Side-chain edits in a minibinder against an OmpH family protein

The target is a bacterial OmpH family outer membrane protein.

Target sequence: MASTAGKWTASGQAGSPTSSSAPASSEGEIMRRWCWCLLLVGPFCLTAAGADLKLGYIDSEALREKLPDFRAAQSQLERLHQQYEGEATERKNKLDKLEEDFHKQELLISEARRAELKAQLDEQKKQLQDVTQKTFGADGELMKKNVELSGPIFEKINAAIQELAKEDGYDFIFDVAAANSAIVFAQERYDLTEKLLNRMKEADKDKQKEGAR

Starting binder sequence: MNYPDVLLRLRFFKKLILLFDDDPDDRAEYRRIFDEAERRLLEAENTGGDLREVYRQAVDAVMEVMRRSNQ

Folding the sequences together gives this model.
Amino acid sequence: MASTAGKWTASGQAGSPTSSSAPASSEGEIMRRWCWCLLLVGPFCLTAAGADLKLGYIDSEALREKLPDFRAAQSQLERLHQQYEGEATERKNKLDKLEEDFHKQELLISEARRAELKAQLDEQKKQLQDVTQKTFGADGELMKKNVELSGPIFEKINAAIQELAKEDGYDFIFDVAAANSAIVFAQERYDLTEKLLNRMKEADKDKQKEGAR
Amino acid sequence: MNYPDVLLRLRFFKKLILLFDDDPDDRAEYRRIFDEAERRLLEAENTGGDLREVYRQAVDAVMEVMRRSNQ
Repeated sequence: MASTAGKWTASGQAGSPTSSSAPASSEGEIMRRWCWCLLLVGPFCLTAAGADLKLGYIDSEALREKLPDFRAAQSQLERLHQQYEGEATERKNKLDKLEEDFHKQELLISEARRAELKAQLDEQKKQLQDVTQKTFGADGELMKKNVELSGPIFEKINAAIQELAKEDGYDFIFDVAAANSAIVFAQERYDLTEKLLNRMKEADKDKQKEGAR
Repeated sequence: MNYPDVLLRLRFFKKLILLFDDDPDDRAEYRRIFDEAERRLLEAENTGGDLREVYRQAVDAVMEVMRRSNQ
């Protein structure tokens, strides 16, 4: 034994990397390898089987333009815009007439009376500005009405996307109408826009029948 | 809020502002503001930016011109 150790020739027989090839991987070690193999084989097979993704895309702008309740909301918003335009024009015409009448009388009245009328004119201009800001501002009445009319439609689209993905097993559904879409090319067979539209139209028909009961 | 709706609103506001004020100098300034706003809306749409904030800044700029003109 001691002389054998002195003859350790790491060179060739260290090809006894054979320590690893030692069949003498004792039976305990073989059993451990077997147990490890059994544990590893199950998980690896399952994960490999689940690696494929199901993808689709929609064009959310094309979808919205074809929805009846989106068309109805747009028509209502257009009527509101025309109503506000009419009201705004009337207020502007009244203000222009007040300015014209002031300039016609300006040289005929006292300085005190002129200053009083100028202050009234300035107050009317300020009120027009305030009403304009309250109507057209980012938090104004037109913005609030747009959200009121359009918000439920966007929620309905999102819910329909969720249902389609769940029912048909999609892992991802992309929106090619998104401004920062990275999609340069997509096969038409993955386009779900018309399928989603048809499902949403059928859901609307069912709700109309329920309401009409 | 989406880009077509905001763009439509901006253009409607432009129509009304130009109806309100026919002074050539004011109208030129309004047109500059609205042209810049439309450019910035497209940029914000393309980069996922805040469309409402671009619209708010445009309205505020127009209203400031209107306020100065009335003084």

Every structure and outcome described here is a computed prediction, not a laboratory measurement.

Editing binder Tyr55 to Lys and Asn70 to Lys in the starting design shifts predicted binding unfavorably. Both sit in the third helix, where Tyr55 hydrogen bonds to the backbone of target Phe136 and rests against Ala138, and Asn70 lies against target Lys125. The variant cannot be placed on the target with confidence. Losing the tyrosine or bringing two lysines together could each be responsible. The starting design is kept.

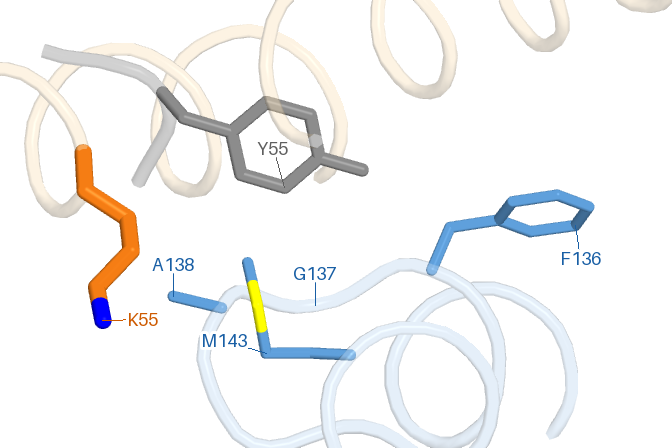
Binder Tyr55 to Lys, laid onto the earlier pose, with the old side chain gray, the new one orange, and target Phe136, Gly137, Ala138 and Met143 blue. Each close-up shows one of several predicted models, with close polar atoms joined by dashes; only those that persist from model to model count as bonds in the text.

If the binder is instead edited from Val59 to Ile, it is expected to bind less strongly. Val59, also in the third helix, only grazes target Gln133, Phe136 and Gly137, and with isoleucine no reliable binding arrangement emerges. There may be too little room for an extra carbon, although such light contacts do not establish this. Valine stays.

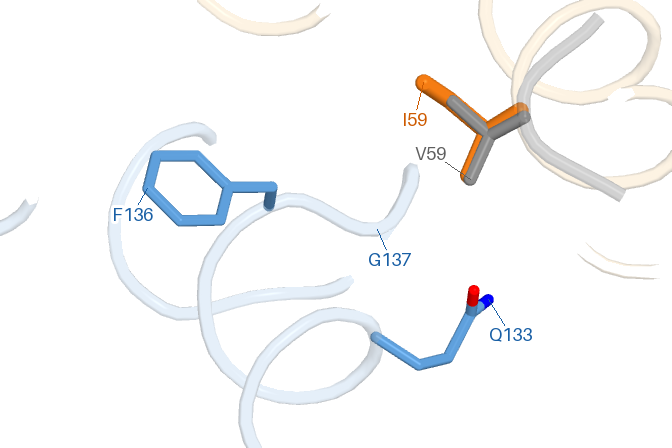
Binder Val59 to Ile, with target Gln133, Phe136 and Gly137.

The next trial changes binder Asn2 to Ile, Phe13 to Tyr and Leu16 to Arg, and the predicted outcome is a decline in binding. Asn2, in the opening loop, hardly reaches the target, but Phe13 and Leu16 in the first helix both press against target Phe136, and Leu16 also meets target Glu85. The variant's placement is uncertain. A hydroxyl and a charge plausibly suit the nonpolar surroundings of Phe136 poorly, but no edit is tested alone, and none is kept.

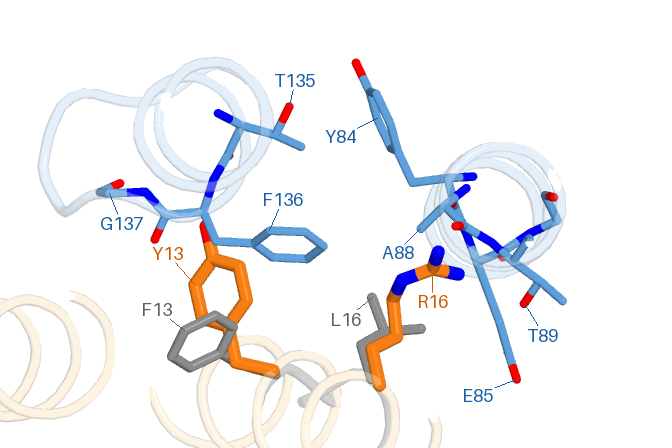
Binder Leu16 to Arg and Phe13 to Tyr, laid onto the earlier pose, near target Tyr84, Glu85, Ala88 and Phe136.

Predicted affinity after editing binder Glu45 to Phe and Arg56 to Tyr turns out about the same. In the second helix, Phe45 touches target Ala179 as glutamate does. In the third, Tyr56 keeps the contact with target Ala138 and extends to Gly137 and Met143. However, binder Arg52 loses its hydrogen bond to the target Ala138 backbone and its salt bridge with Asp139. Gains and losses may cancel, and the starting design remains in place.

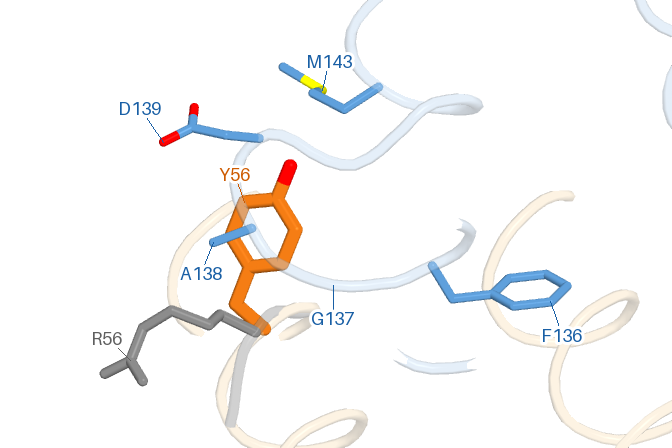
Binder Arg56 to Tyr, with target Gly137, Ala138, Asp139 and Met143.

Changing Pro4 to His and Glu45 to His renders the binder stickier toward the target in the prediction. Pro4, early in the first helix, has no steady partner, whereas His4 lies against target Glu61. Nearby, binder Asn2 gains a hydrogen bond to that glutamate, and binder Asp5 a salt bridge with target Arg64. His45 only brushes the target loop around Ala179. The contacts suggest better seating of the binder's amino end, though the credit belongs to the pair. This becomes the best design so far.

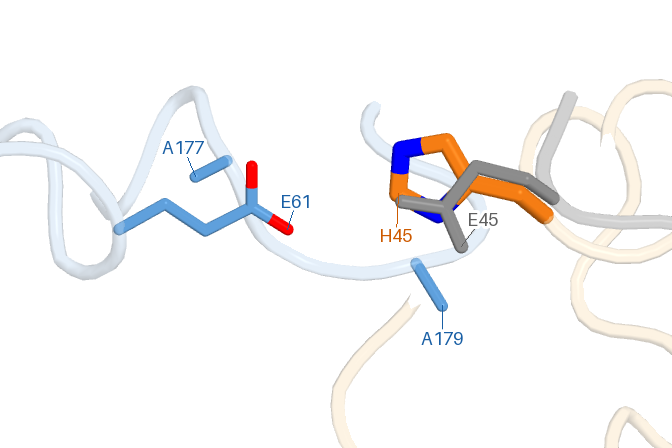
Binder Glu45 to His, with target Glu61, Ala177 and Ala179.

With binder Phe12 to Thr, His45 to Asn and Met66 to Thr, computed affinity falls sharply. In the best design so far, Phe12 in the first helix lies against target His81 and Phe136, Met66 in the third meets target Leu128 and Gln129, and His45 makes little contact. The variant has no dependable pose. Threonine is probably too short to replace the large nonpolar side chains, although each edit's share is unknown. All are dropped.

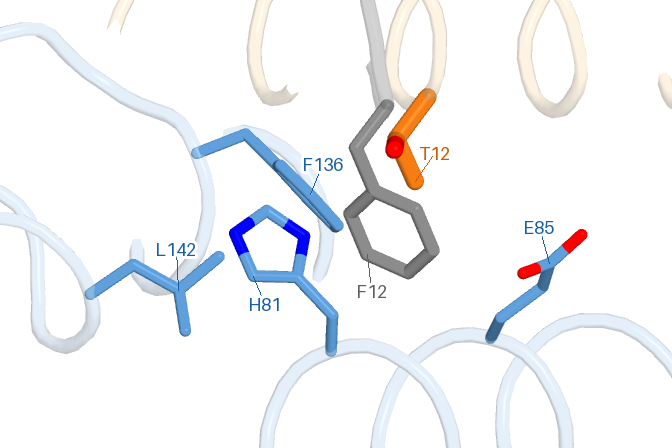
Binder Phe12 to Thr, with target His81, Glu85, Phe136 and Leu142.

Leu16 to Val, placed in the best design so far, shifts predicted binding favorably. The leucine touches target Glu85 and Phe136, while the valine here touches only Phe136, and binder Phe12 gains contact with target Leu142. A smaller side chain that is still nonpolar may let the first helix settle more comfortably beside the target's aromatic ring. Val16 is carried forward.

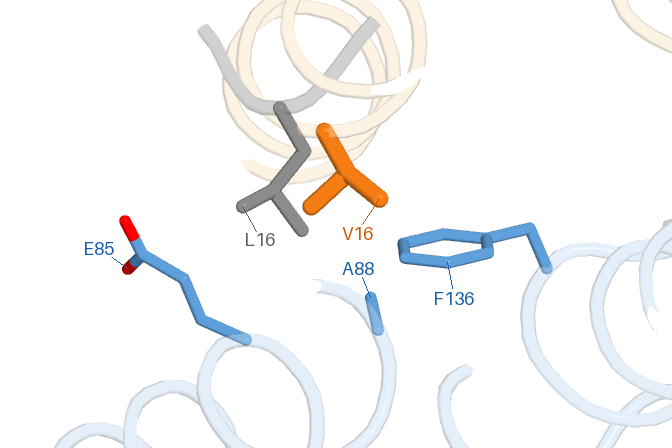
Binder Leu16 to Val, with target Glu85, Ala88 and Phe136.

If this binder is edited from Met1 to Leu, it is predicted to bind more strongly. At the tip of the opening loop, either residue lies against target Met143, Asn146 and Val147, so the contacts do not explain the gain. Leucine is less flexible and may cost less to immobilize on this largely nonpolar patch. Leu1 is kept.

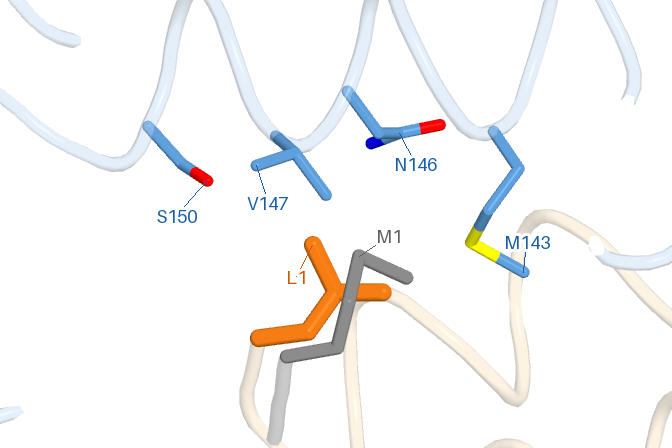
Binder Met1 to Leu, with target Met143, Asn146, Val147 and Ser150.

The following trial changes binder Asn2 to Trp, and predicted binding shows essentially no change. Asparagine's hydrogen bond to target Glu61 gives way to one with Ser60, and the large ring spreads over target residues including Arg64, Phe154 and Ile157. Elsewhere, binder His45 loses contact with target Ala179. A broader footprint does not necessarily make a better design, and Asn2 stays.

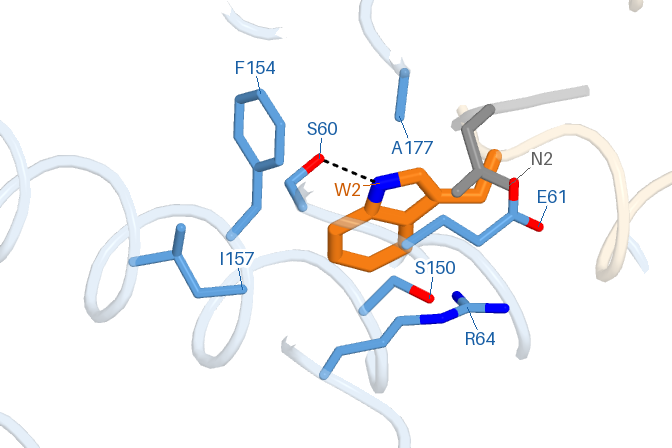
Binder Asn2 to Trp, with target Ser60, Glu61, Arg64, Phe154 and Ile157.

Modelled affinity following binder Asp60 to Arg turns out about unchanged. This third-helix aspartate only skims target Gln133, and arginine finds no lasting partner. Binder Arg56 gains a salt bridge with target Asp139, while binder Met63 loses touch with target Gln133. Position 60 seems too peripheral for the charge reversal to matter, and the edit is not kept.

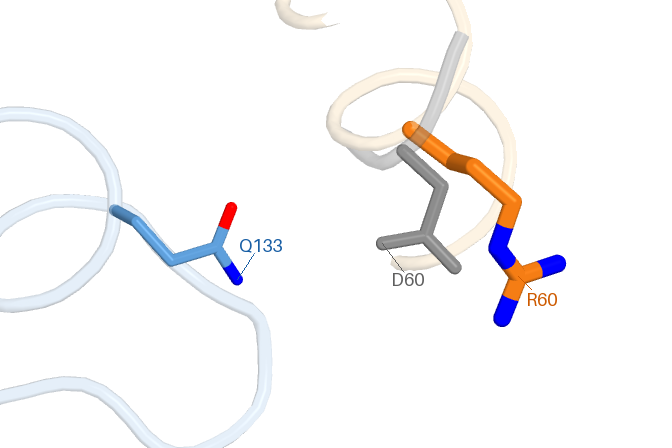
Binder Asp60 to Arg, with target Gln133.

His45 to Met renders the binder no more or less sticky in the prediction. In the best design so far, His45 rests on target Ala179, and its backbone hydrogen bonds to that of target Asn180. Methionine gives up the packing but keeps the bond, which needs no particular side chain and may explain the tolerance. His45 remains.

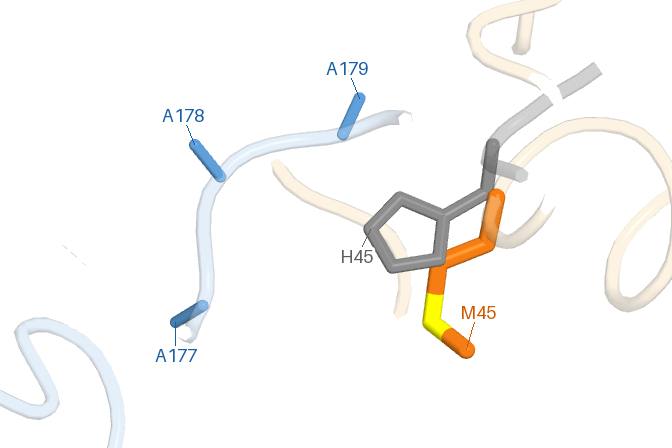
Binder His45 to Met, with target Ala177, Ala178 and Ala179.

The Asn2 to Glu variant of the binder maintains its predicted affinity. The hydrogen bond to target Glu61 is replaced by a close approach of like charges, but the new glutamate also lies against target Arg64, and binder Arg56 pairs with target Asp139. The neighboring positive charge of Arg64 may offset the repulsion. The edit is set aside.

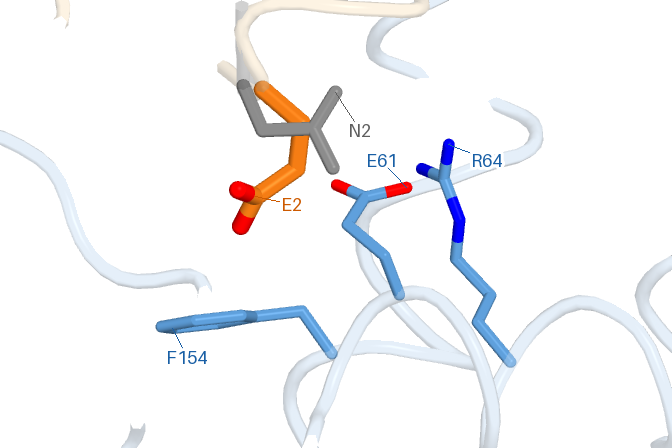
Binder Asn2 to Glu, with target Glu61, Arg64 and Phe154.

Arg9 to Ile, Phe20 to Leu and Asn46 to Arg, placed together in the best design so far, shift predicted binding favorably. In the first helix, Arg9 hydrogen bonds to target His81 and Asn146, whereas Ile9 nestles against target Leu142, Met143 and Asn146, a surface that may prefer a compact nonpolar group. Leu20 keeps phenylalanine's contacts with target Ala88 and Leu128 and adds Lys92. Position 46, in the second helix, scarcely reaches target Asn180 in either form. Binder Asn2 and Asp5 gain hydrogen bonds to target Arg64 and Ser150 respectively, while binder Phe12 leaves target Phe136 and Leu142. The contributions cannot be separated, and all three edits are carried forward.

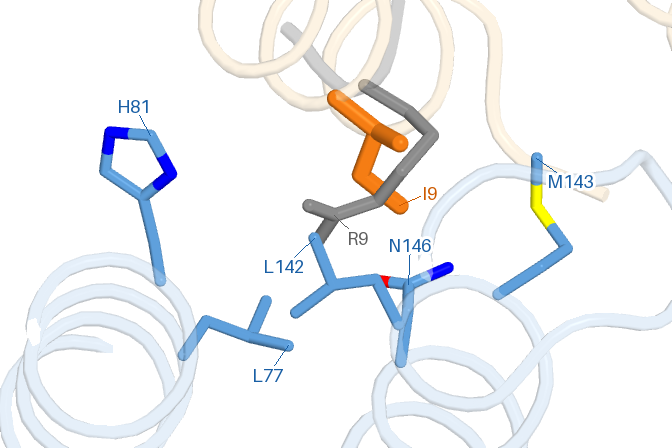
Binder Arg9 to Ile, with target His81, Leu142, Met143 and Asn146.

If the binder now receives Asn2 to Phe and Asp5 to Leu, it is expected to bind about as strongly. Polar links to target Arg64 and Ser150 disappear. In exchange, Phe2 reaches target Phe70, Ile153 and Phe154, and Leu5, in the first helix, meets target Phe70, Gln74, Leu77 and Asn146. Nonpolar packing appears to compensate for the lost bonds without surpassing them. Neither edit is kept.

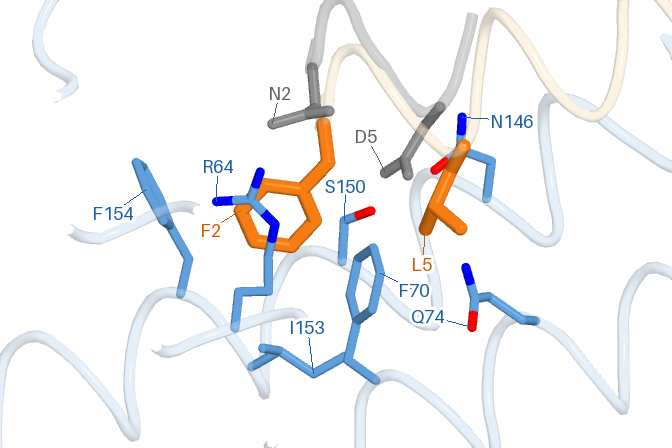
Binder Asp5 to Leu and Asn2 to Phe, with target Arg64, Phe70, Gln74, Ser150 and Phe154.

A single edit is made to the binder, Asp5 to Gln, and the outcome is a decline in predicted binding. Glutamine still hydrogen bonds to target Ser150 and touches Asn146, and it adds Phe70, but the salt bridge with target Arg64 is gone. Binder Asn2 and His45 also lose their hydrogen bonds to the target. Removing the charge seems costly without the broader nonpolar packing of the preceding trial. Asp5 stays.

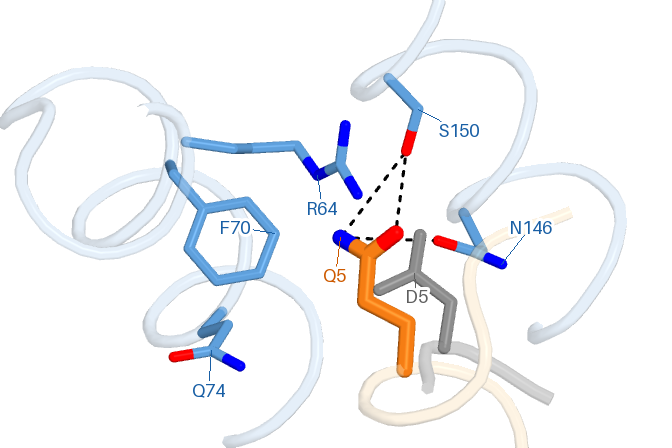
Binder Asp5 to Gln, with target Arg64, Phe70, Asn146 and Ser150.

With binder Ile9 to Tyr, Leu20 to Glu and Met66 to Gln, predicted affinity decreases greatly. Tyr9 hydrogen bonds to target Asn146 but loses Leu142. Glu20 bonds to target Thr132 but leaves Ala88 and Lys92 and puts a charge beside Leu128, which binder Gln66 no longer touches. Binder His4 and Asp5 also lose contacts, and binder Asp22 approaches the like charge of target Asp96. The new hydrogen bonds probably cannot repay the disrupted packing, though no single edit can be blamed. The edits are discarded.

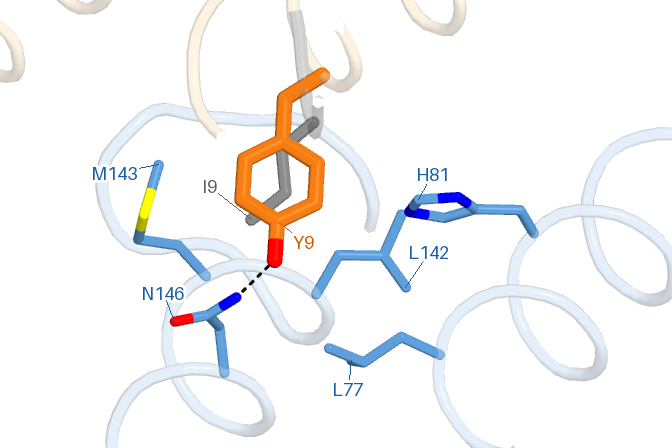
Binder Ile9 to Tyr, with target His81, Leu142, Met143 and Asn146.

The best design overall carries Met1 to Leu, Pro4 to His, Arg9 to Ile, Leu16 to Val, Phe20 to Leu, Glu45 to His and Asn46 to Arg. Its interface is modelled with confidence, and its predicted binding is far better than that of the start.

Final binder sequence: LNYHDVLLILRFFKKVILLLDDDPDDRAEYRRIFDEAERRLLEAHRTGGDLREVYRQAVDAVMEVMRRSNQ

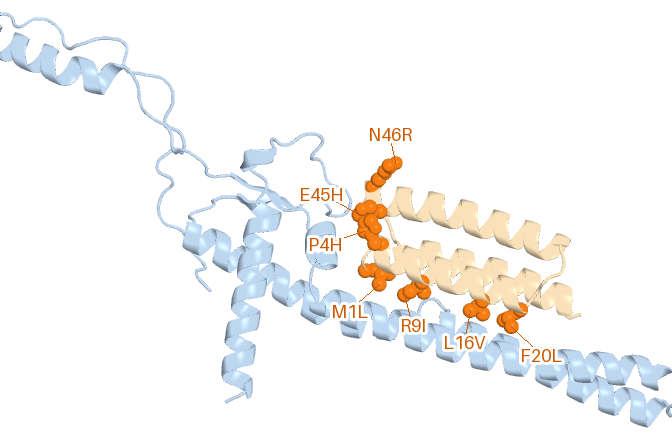
The final complex, with the target pale blue, the binder pale orange, and side chains that differ from the start as orange spheres.

Against this target, the predictions favor a nonpolar face built mainly from the binder's first and third helices. Leu1 near target Met143 and Val16 against target Phe136 are each supported by a single edit. Grouped edits support Ile9 against target Leu142 and Met143, phenylalanines at binder positions 12 and 13, and Leu20 and Met66 around target Leu128.

The favored polar contacts include binder Asp5 with target Arg64 and Ser150, and binder Tyr55 with the backbone of target Phe136. The best design also sets His4 against target Glu61, and Arg52 and Arg56 against target Asp139. Binder positions 2, 45 and 60 accept some quite different side chains without predicted benefit. The predictions argue against isoleucine at position 59, against removing the charge at position 5 without compensating packing, and, more tentatively, against polar or charged replacements along the nonpolar face, even when they add hydrogen bonds.